Mutating an antibody Fv against a GIY-YIG domain protein

The target is a GIY-YIG catalytic domain protein from Lactobacillales: MATKQYFFYVLYCADHTLYTGYTVDLEARTASHNAGKGAKYTQQAKRRPVRLLYAEERPSRSLAMRAEARFKRLTRAQKEDYLFRHGLTSLSASQPLIIPLEVQDGTTEL

The starting binder is an antibody Fv: VH: QVQLQESGPGLVKPSQTLSLTCSFSGFSFTIKYISVGWIRQPSGKGLEWLAHIFSHGRKYYNPSLKSRLTISKDTSKNQVSLKITSVTAADTAVYFCAHDNPGGPYSDYWGQGTLVTVSS VL: DIQMTQSTSSLSASVGDRVTITCRASQSVVDFLNWYQQKPGKAVKLLIYYADNLQSGVPSRFSGSGSGTDYTLTISSLQQEDFATYFCQQALNTPYTFGQGTKLEIK

In silico complex, binder last:
């Protein structure tokens, strides 16, 4: 059975700011941001190009959007601490860190 | 299934270094997303968070104790260690190690704890 | 450091009662709030994470609620096995501080 994916994600912007969002398709959403067709925040040229820094897969839209909302309320220092605690080694890492669903609740396939 | 077990000296004299080991199974530090931490509980009192170490090596310490704490891991042995220097009677407690879930800072599996008494 | 206060250190109740245990933070913890159950001779058990998410394997009679600085653990119909000590913990900033605990006893 195919399972739809739900992601809370964080972009690293060209002006060194962080953008937080929700999506069902990380690659398509990141491309949309870089094309200037993403959020109003990333439509400003100083913020592009963006790169995917971090994502968490959640079991539902609701849980992914709640994770996004909690993260958005953090200060920059708290956001960085969150990312490092979840395994990000550096803000300049060459590959995004993507936390898959099965790692979070160590059971058999969904 | 995830299991953790603490081991320690039982009795330590004041001013000595307390060394604790957490041995675990059901997960491994070869997995990028995990961490193990230490929490203690003095008799009849609440829980005090001490430290965490992540699979990628990042460490976090309780600031009030930071100068006396050292946390380390041995990935090949599935062990995490905690050292507390210059112990006093205030360090008498049950010491727990715990696995933190990769999805957030919450400790979803704990060991049973090991009692350490600091006494002459 | 964020201080966590559980104003009630001991609470007496009977099987079948609805029980609430409260936890107050000295500043907003942004729903980074966990609840744990501790029984003598057993490993500490996670009940609730992120304020209101029920941990796998925990009975549905347990629930969490609240936001900001004020959080509540509720047991909707108390069972014999629920007599234990309950701790809240903030997980927003290190040190990840705990409340002092609420011991739930047989009335």
């Amino acid at each position: 059975m195919a399972t739809k994916q739900y992601f809370f994600y964080v972009l690293y912007c060209a002006d060194h700011t962080l953008y937080t969002g929700y999506t069902v398709d990380l690659e398509a959403r990141t491309a949309s941001h870089n094309a200037g067709k993403g959020a109003k925040y990333t439509q400003q040229a100083k913020r592009r190009p963006v790169r995917l820094l971090y994502a968490e897969e959640r079991p539902s839209r609701s849980l992914a959007m709640r994770a996004e909302a909690r993260f958005k309320r953090l200060t920059r220092a708290q956001k960085e601490d969150y990312l490092f605690r979840h395994g990000l080694t550096s803000l300049s890492a060459s590959q995004p860190l993507i936390i898959p669903l099965e790692v979070q609740d160590g059971t058999t396939e969904l | 299934q995830v299991q953790l077990q603490e081991s320690g000296p039982g009795l330590v004299k004041p001013s000595q270094t307390l060394s604790l080991t957490c041995s675990f199974s059901g997960f491994s530090f070869t997995i990028k997303y995990i961490s193990v931490g230490w929490i203690r509980q003095p008799s009849g009192k609440g829980l005090e968070w001490l430290a965490h170490i992540f699979s990628h090596g990042r460490k976090y310490y309780n600031p009030s104790l930071k100068s006396r704490l050292t946390i380390s891991k041995d990935t090949s042995k599935n062990q995490v260690s905690l050292k507390i220097t210059s112990v006093t009677a205030a360090d008498t407690a049950v010491y727990f190690c715990a696995h933190d879930n990769p999805g957030g800072p919450y400790s979803d599996y704990w060991g049973q704890g090991t009692l350490v008494t600091v006494s002459s | 450091d964020i201080q966590m206060t559980q104003s009630t250190s001991s609470l007496s109740a009977s099987v079948g009662d609805r029980v609430t245990i409260t936890c107050r933070a000295s500043q907003s913890v942004v729903d980074f709030l966990n609840w744990y159950q501790q029984k003598p001779g057993k490993a500490v058990k996670l009940l609730i994470y992120y304020a209101d998410n029920l941990q796998s394997g925990v009975p549905s009679r347990f629930s969490g609620s609240g936001s900001g600085t004020d959080y509540t653990l509720t047991i909707s119909s108390l069972q014999q096995e629920d007599f234990a000590t309950y701790f809240c913990q903030q997980a927003l900033n290190t040190p990840y501080t705990f409340g002092q605990g609420t011991k739930l006893e047989i009335k």

Binder residues carry the prefix H: for the heavy chain or L: for the light chain, numbered sequentially along each, while target residues have no prefix. Every structure and binding outcome here is a computational prediction, and none comes from an assay.

The site is largely helical and rich in arginine. At the start, the light chain faces R66, R70, R73, L74, Q78 and Y82. The heavy chain covers F84 through G87 and reaches R58 and the stretch from L97 to Q104, and both chains meet at R85. Each round makes a mutation in the baseline, the best design so far, and is compared with it.

What does one extra carbon do in CDR-L1, with L:V30I? Predicted affinity rises. Valine lies against R73 and L74, whereas isoleucine keeps a steady contact only with R73 in this model. The larger hydrophobic side chain may fit the surface better, but the contacts alone do not explain the gain. L:V30I joins the baseline.

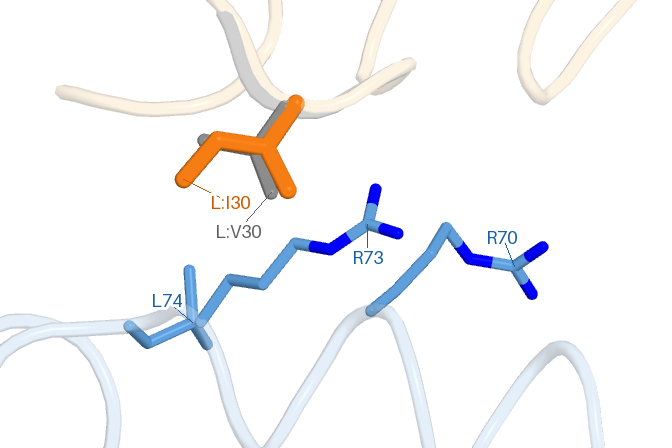
L:V30I is shown with the old side chain in gray, the new one in orange, and target residues R70, R73 and L74 in blue. Throughout, dashed lines are the polar contacts of just the one model drawn; the text goes by what most predictions agree on, which may be fewer bonds.

How does methionine compare with an aromatic ring in the same loop, in L:F32M? Predicted affinity falls steeply, and the baseline stands. Phenylalanine rests against R70, L74 and Y82. The methionine variant cannot be placed reliably on the target, so its contacts are unknown. A flexible chain is plausibly a poor substitute for a broad, rigid ring, even though both are hydrophobic.

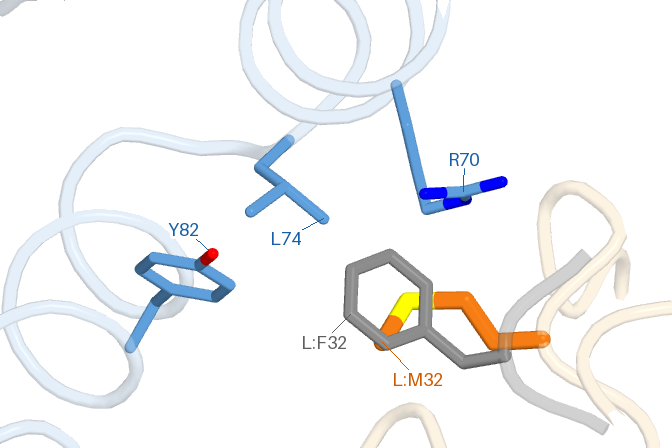
L:F32M is shown with target residues R70, L74 and Y82.

What about exchanging an amide for methionine in CDR-L2, with L:N53M? This is predicted to stabilize the complex. Asparagine only grazes L63 and R66, while methionine settles against L63. A longer, nonpolar side chain is a natural partner for leucine, which may account for the gain in this setting. The mutation is carried forward.

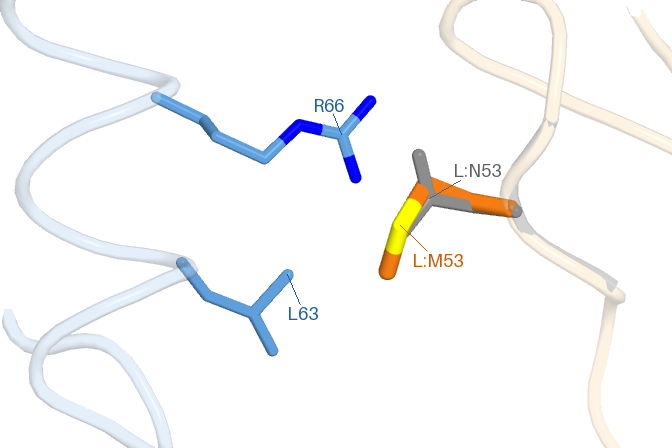
L:N53M appears beside target residues L63 and R66.

What follows when H:K59T removes a positive charge from CDR-H2? Predicted affinity stays about the same. Neither lysine nor threonine has a lasting contact with the target. The neighboring H:Y60 loses its packing against R85 at no evident net cost, and the baseline keeps lysine.

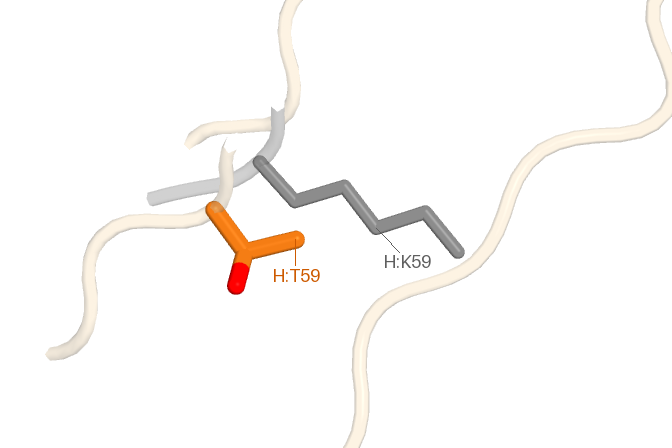
H:K59T is shown with no target residue near enough to draw.

Suppose a proline in CDR-H3 becomes serine: how does H:P102S fare? Predicted affinity is essentially unchanged. Proline touches V103 and makes a backbone hydrogen bond to H86. Serine gives up the first contact and preserves the second, which suggests that touching V103 contributes little. The mutation is not kept.

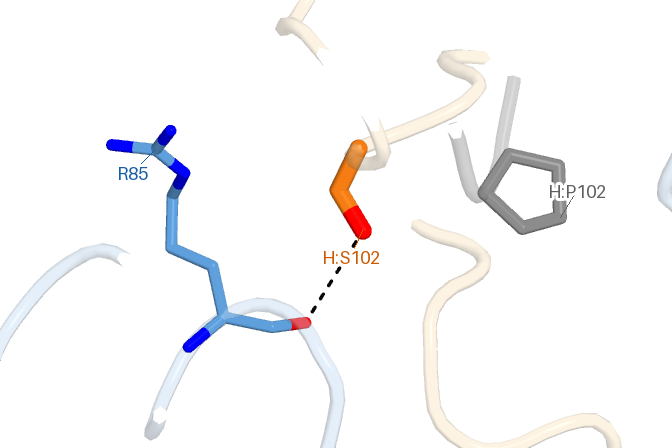
H:P102S is shown near target residue R85, with the old binder laid onto the new pose.

What happens when the adjacent glycine acquires a ring, in H:G103F? It is expected neither to help nor to hurt. Glycine's backbone hydrogen bond to H86 gives way to packing against E56, I99 and Q104. Elsewhere, H:T30 gains a hydrogen bond to E109, and H:H99 touches G106 and bonds to its backbone. These additions may merely offset the loss of glycine's bond and flexibility. Glycine stays.

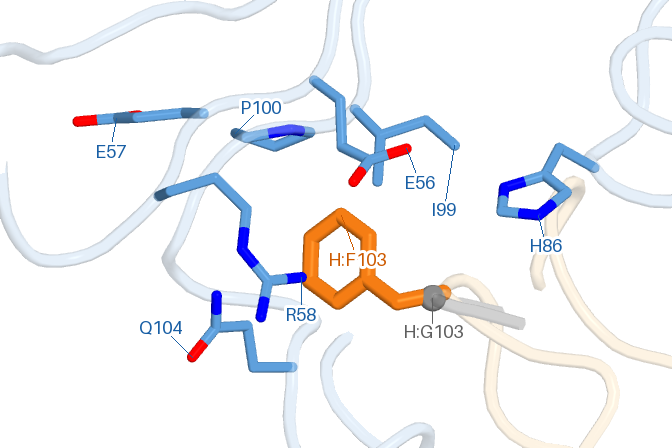
H:G103F is shown among target residues including E56, H86, I99 and Q104.

And if the ring carries a hydroxyl, as in H:G103Y? Predicted affinity again holds level with the baseline. Tyrosine also gives up the bond to H86, but it lies against E56, R58, I99 and Q104 and hydrogen bonds to the backbones of E57 and P100. Both aromatic variants show that more contacts need not mean higher predicted affinity, and this one is also set aside.

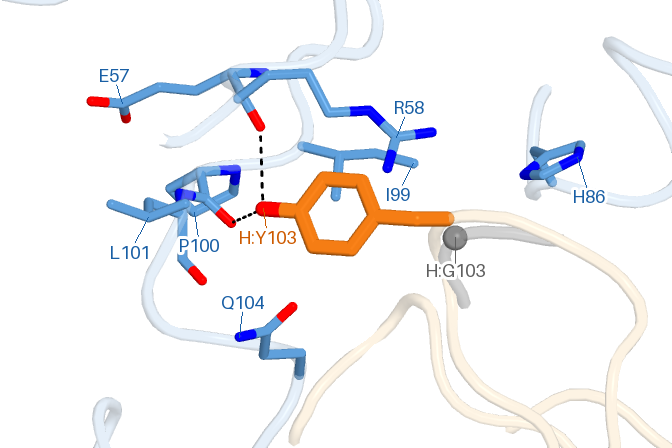
H:G103Y is shown among target residues including E57, R58, I99, P100 and Q104.

Back in CDR-L1, what is the effect of the polar substitution L:F32Q? Predicted affinity is far lower. Where phenylalanine meets R70, L74 and Y82, glutamine only brushes Y82, and L:N93 loses a hydrogen bond to Q78 as well. With a polar and a nonpolar replacement both faring badly, the likely requirement is the ring's size and shape. Phenylalanine remains.

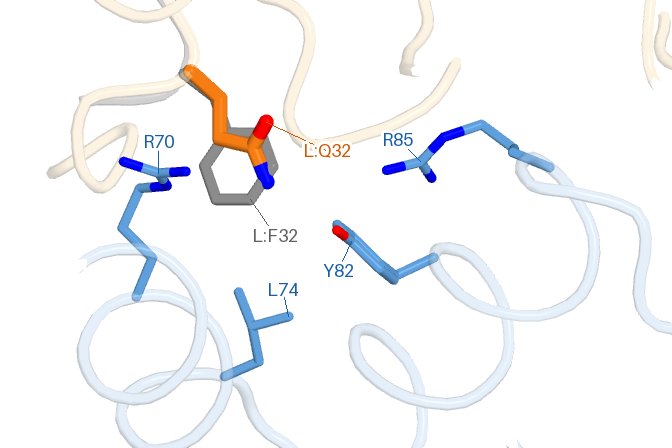
L:F32Q appears with target residues R70, L74, Y82 and R85.

What comes of lengthening the acid next door, with L:D31E? There is no appreciable change in predicted affinity. In this baseline, aspartate makes only glancing contact with R70 and R73, and glutamate does the same with R70 alone. The extra reach produces no steady salt bridge despite the nearby positive charges, so aspartate is retained.

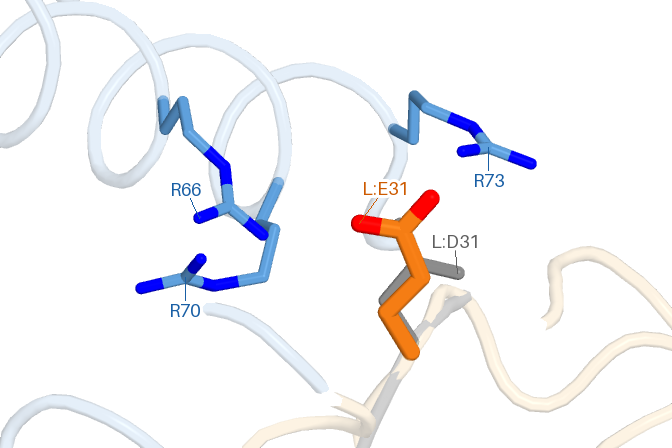
L:D31E is shown with target residues R66, R70 and R73.

How does the complex respond when H:Y109F removes a hydroxyl at the end of CDR-H3? Predicted affinity hardly moves. Tyrosine just skims D105, and phenylalanine has no persistent target contact. The hydroxyl appears to contribute little at this fringe of the interface, and the baseline is unchanged.

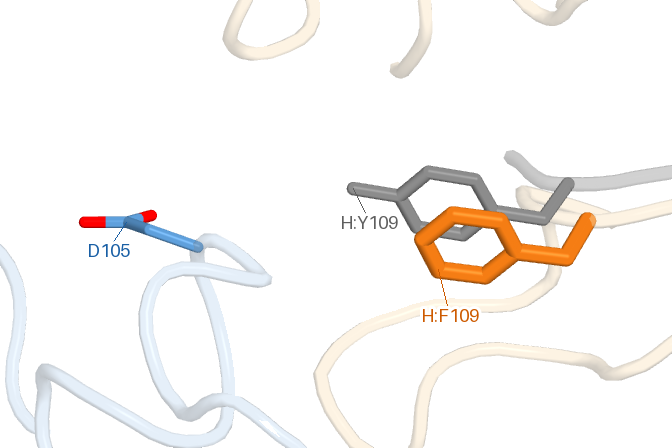
H:Y109F is shown near target residue D105.

What does a negative charge do in CDR-H3, with H:P102D? Predicted affinity increases. Aspartate loses proline's contact with V103 but keeps the backbone bond to H86, adds another hydrogen bond to that histidine, and forms a salt bridge with target R58. It also sits close to E56, a like charge that probably exacts some cost.

The pose shifts too. H:K32 now meets G87, H:Y33 meets H86, and H:H56 bonds to the backbone of R85, while H:R58 loses its bond to the T89 backbone and L:Y96 its packing against R85. Since serine here makes no difference, the gain probably comes from the carboxylate and the accompanying rearrangement, beyond simply removing proline. H:P102D enters the baseline.

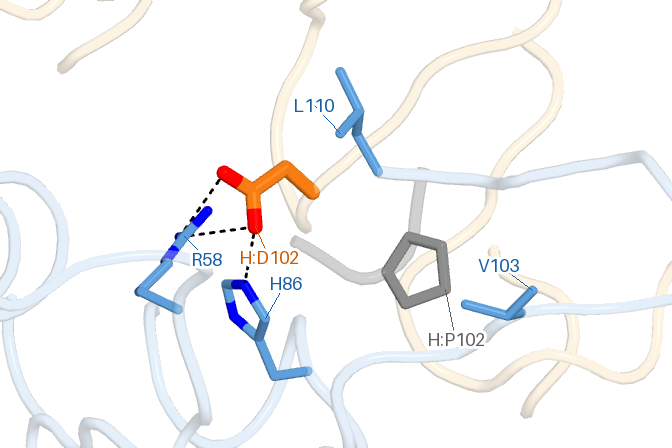
H:P102D appears with target residues R58, H86, V103 and L110.

What if the isoleucine in CDR-L1 becomes glutamine, in L:I30Q? The mutation is predicted to destabilize the complex severely and is dropped. In the current baseline, isoleucine contacts both R73 and L74. The glutamine variant yields no trustworthy bound arrangement to inspect. Taken with valine and isoleucine, it suggests that this spot prefers a branched hydrocarbon to a polar amide.

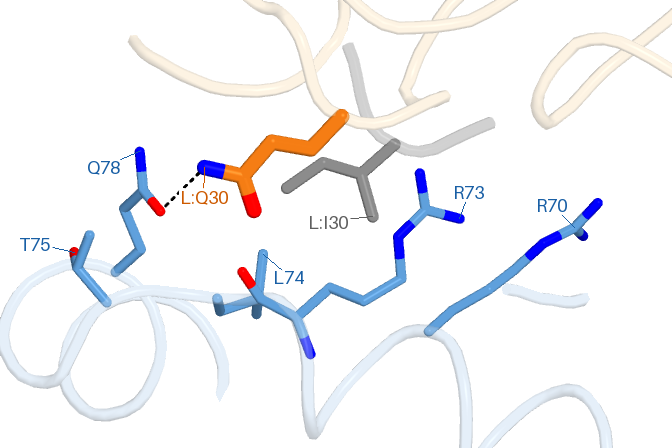
L:I30Q is shown with target residues R70, R73, L74, T75 and Q78.

How does another proline replacement in CDR-H3, H:P105F, turn out? Predicted affinity is higher. The proline, which touches R85 in the starting design, has no regular target contact by this stage. Phenylalanine reaches Y82 and R85, and an aromatic face suits both a tyrosine ring and the flat end of an arginine. The pose shifts and L:D31 regains its starting salt bridge with R73, so the benefit may extend beyond the ring's own contacts. The baseline takes on H:P105F.

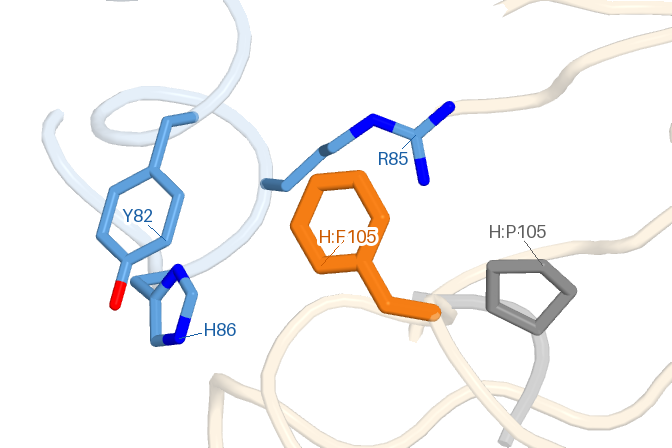
H:P105F appears beside target residues Y82, R85 and H86.

What is the result of trading an acid for an amide in CDR-L2, with L:D52Q? Predicted affinity is about level. Aspartate forms a salt bridge with R66, whereas glutamine finds no stable partner on the target. A surface ion pair can be worth little overall because both charges also interact well with water, which may be the case here. Aspartate stays.

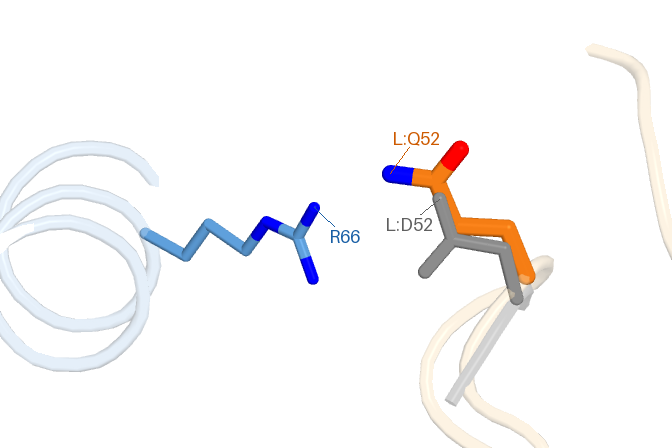
L:D52Q is shown with target residue R66.

What happens when L:M53N restores the original residue beside it? Predicted affinity remains much the same. Methionine now lies against L63 and R66, and asparagine makes only slight contact with them. Those contacts do not explain why an earlier gain can be undone without a clear loss. Perhaps the intervening heavy-chain mutations and pose shifts leave the interface less dependent on this position. The baseline keeps methionine.

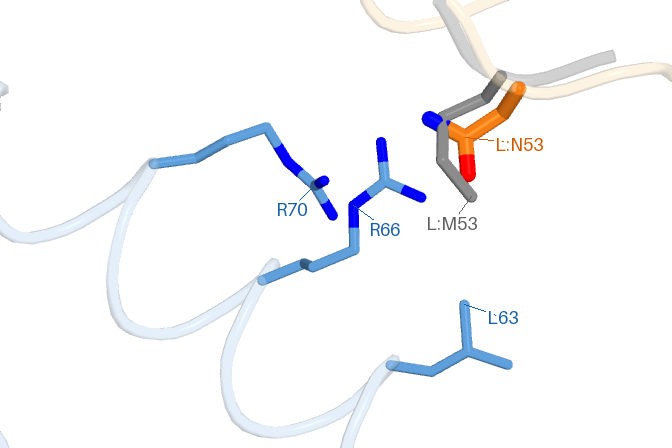
L:M53N is shown with target residues L63, R66 and R70.

How does a small neutral residue compare with the CDR-L1 aspartate, in L:D31T? The two are similar in predicted affinity. The salt bridge with R73 disappears, leaving threonine in faint contact with R70 and R73, while H:H52 gains a hydrogen bond to R85. That bond may compensate, or the bridge may be worth little. The mutation is not adopted.

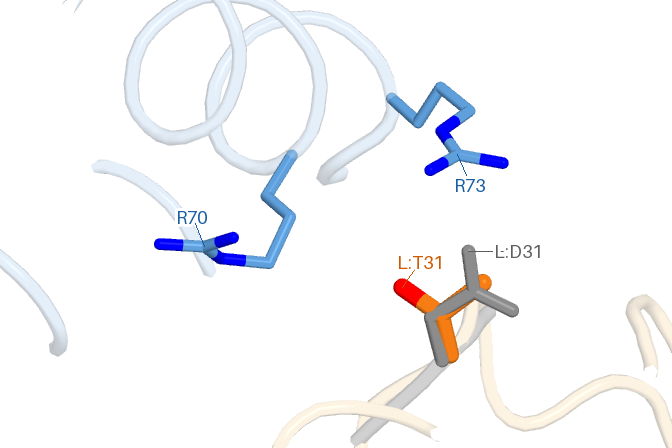
L:D31T appears with target residues R70 and R73.

Over in CDR-H1, what does shortening lysine to serine do, in H:K32S? It leaves predicted affinity about where it is. Lysine rests against G87, whereas serine hydrogen bonds to the backbone of H86. This looks like an even exchange of modest interactions, and lysine is retained.

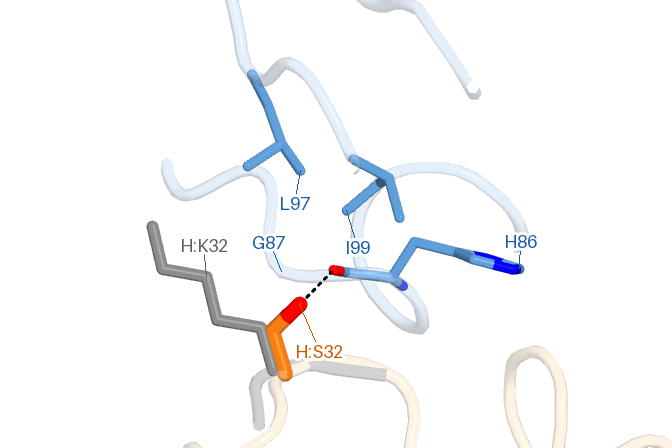
H:K32S is shown with target residues H86, G87, L97 and I99.

What about removing a methyl group from CDR-L3, with L:A91G? No real change in affinity is predicted. Alanine's starting backbone bond to R85 is already absent in this baseline, and neither residue consistently engages the target. H:H52 again picks up a hydrogen bond to R85, without evident benefit, so alanine remains.

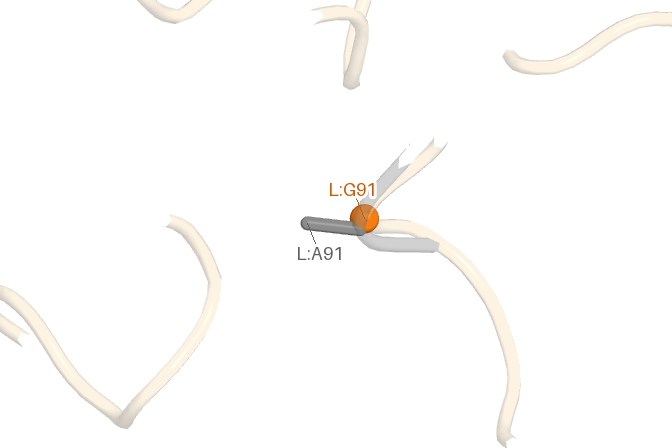
L:A91G is shown with no target residue within drawing range.

The best design overall carries H:P102D/H:P105F/L:V30I/L:N53M. Its predicted affinity is far higher than that of the starting Fv, and its interface is modelled with confidence.

Its sequence is: VH: QVQLQESGPGLVKPSQTLSLTCSFSGFSFTIKYISVGWIRQPSGKGLEWLAHIFSHGRKYYNPSLKSRLTISKDTSKNQVSLKITSVTAADTAVYFCAHDNDGGFYSDYWGQGTLVTVSS VL: DIQMTQSTSSLSASVGDRVTITCRASQSVIDFLNWYQQKPGKAVKLLIYYADMLQSGVPSRFSGSGSGTDYTLTISSLQQEDFATYFCQQALNTPYTFGQGTKLEIK

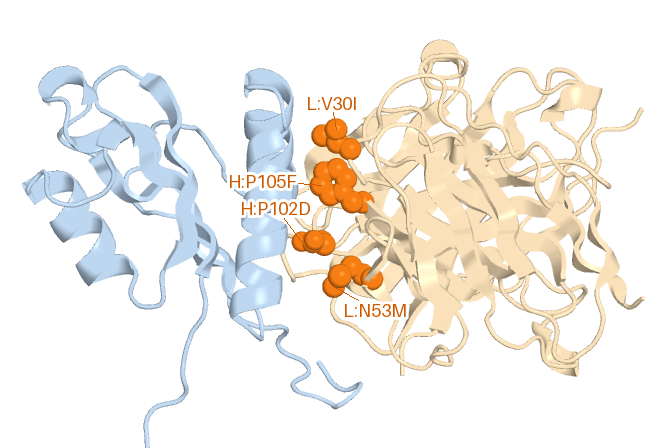
The whole final complex is shown with the target in pale blue, the binder in pale orange, and the side chains that differ from the start as orange spheres.

So what does this target want from a binder? Around R73 and L74, the predictions favor hydrophobic side chains of particular shape: a branched one at L:30, with isoleucine preferred to valine, and the phenylalanine ring at L:32. In CDR-H3, they favor aspartate at H:102 to engage target R58 and H86, and phenylalanine at H:105 against Y82 and R85. H:F54, H:H56, H:Y60 and L:Y96 also surround R85 in the final model, though no round mutates them. Methionine at L:53 suits target L63, but its predicted benefit seems to depend on the rest of the interface.

Charge pairing is favored selectively, since the salt bridges from L:D31 and L:D52 can each be given up with little change in predicted affinity. Aromatic bulk at H:103 adds contacts without a predicted gain. The changes the predictions most strongly disfavor lie in CDR-L1: glutamine at L:30, and methionine or glutamine in place of the ring at L:32.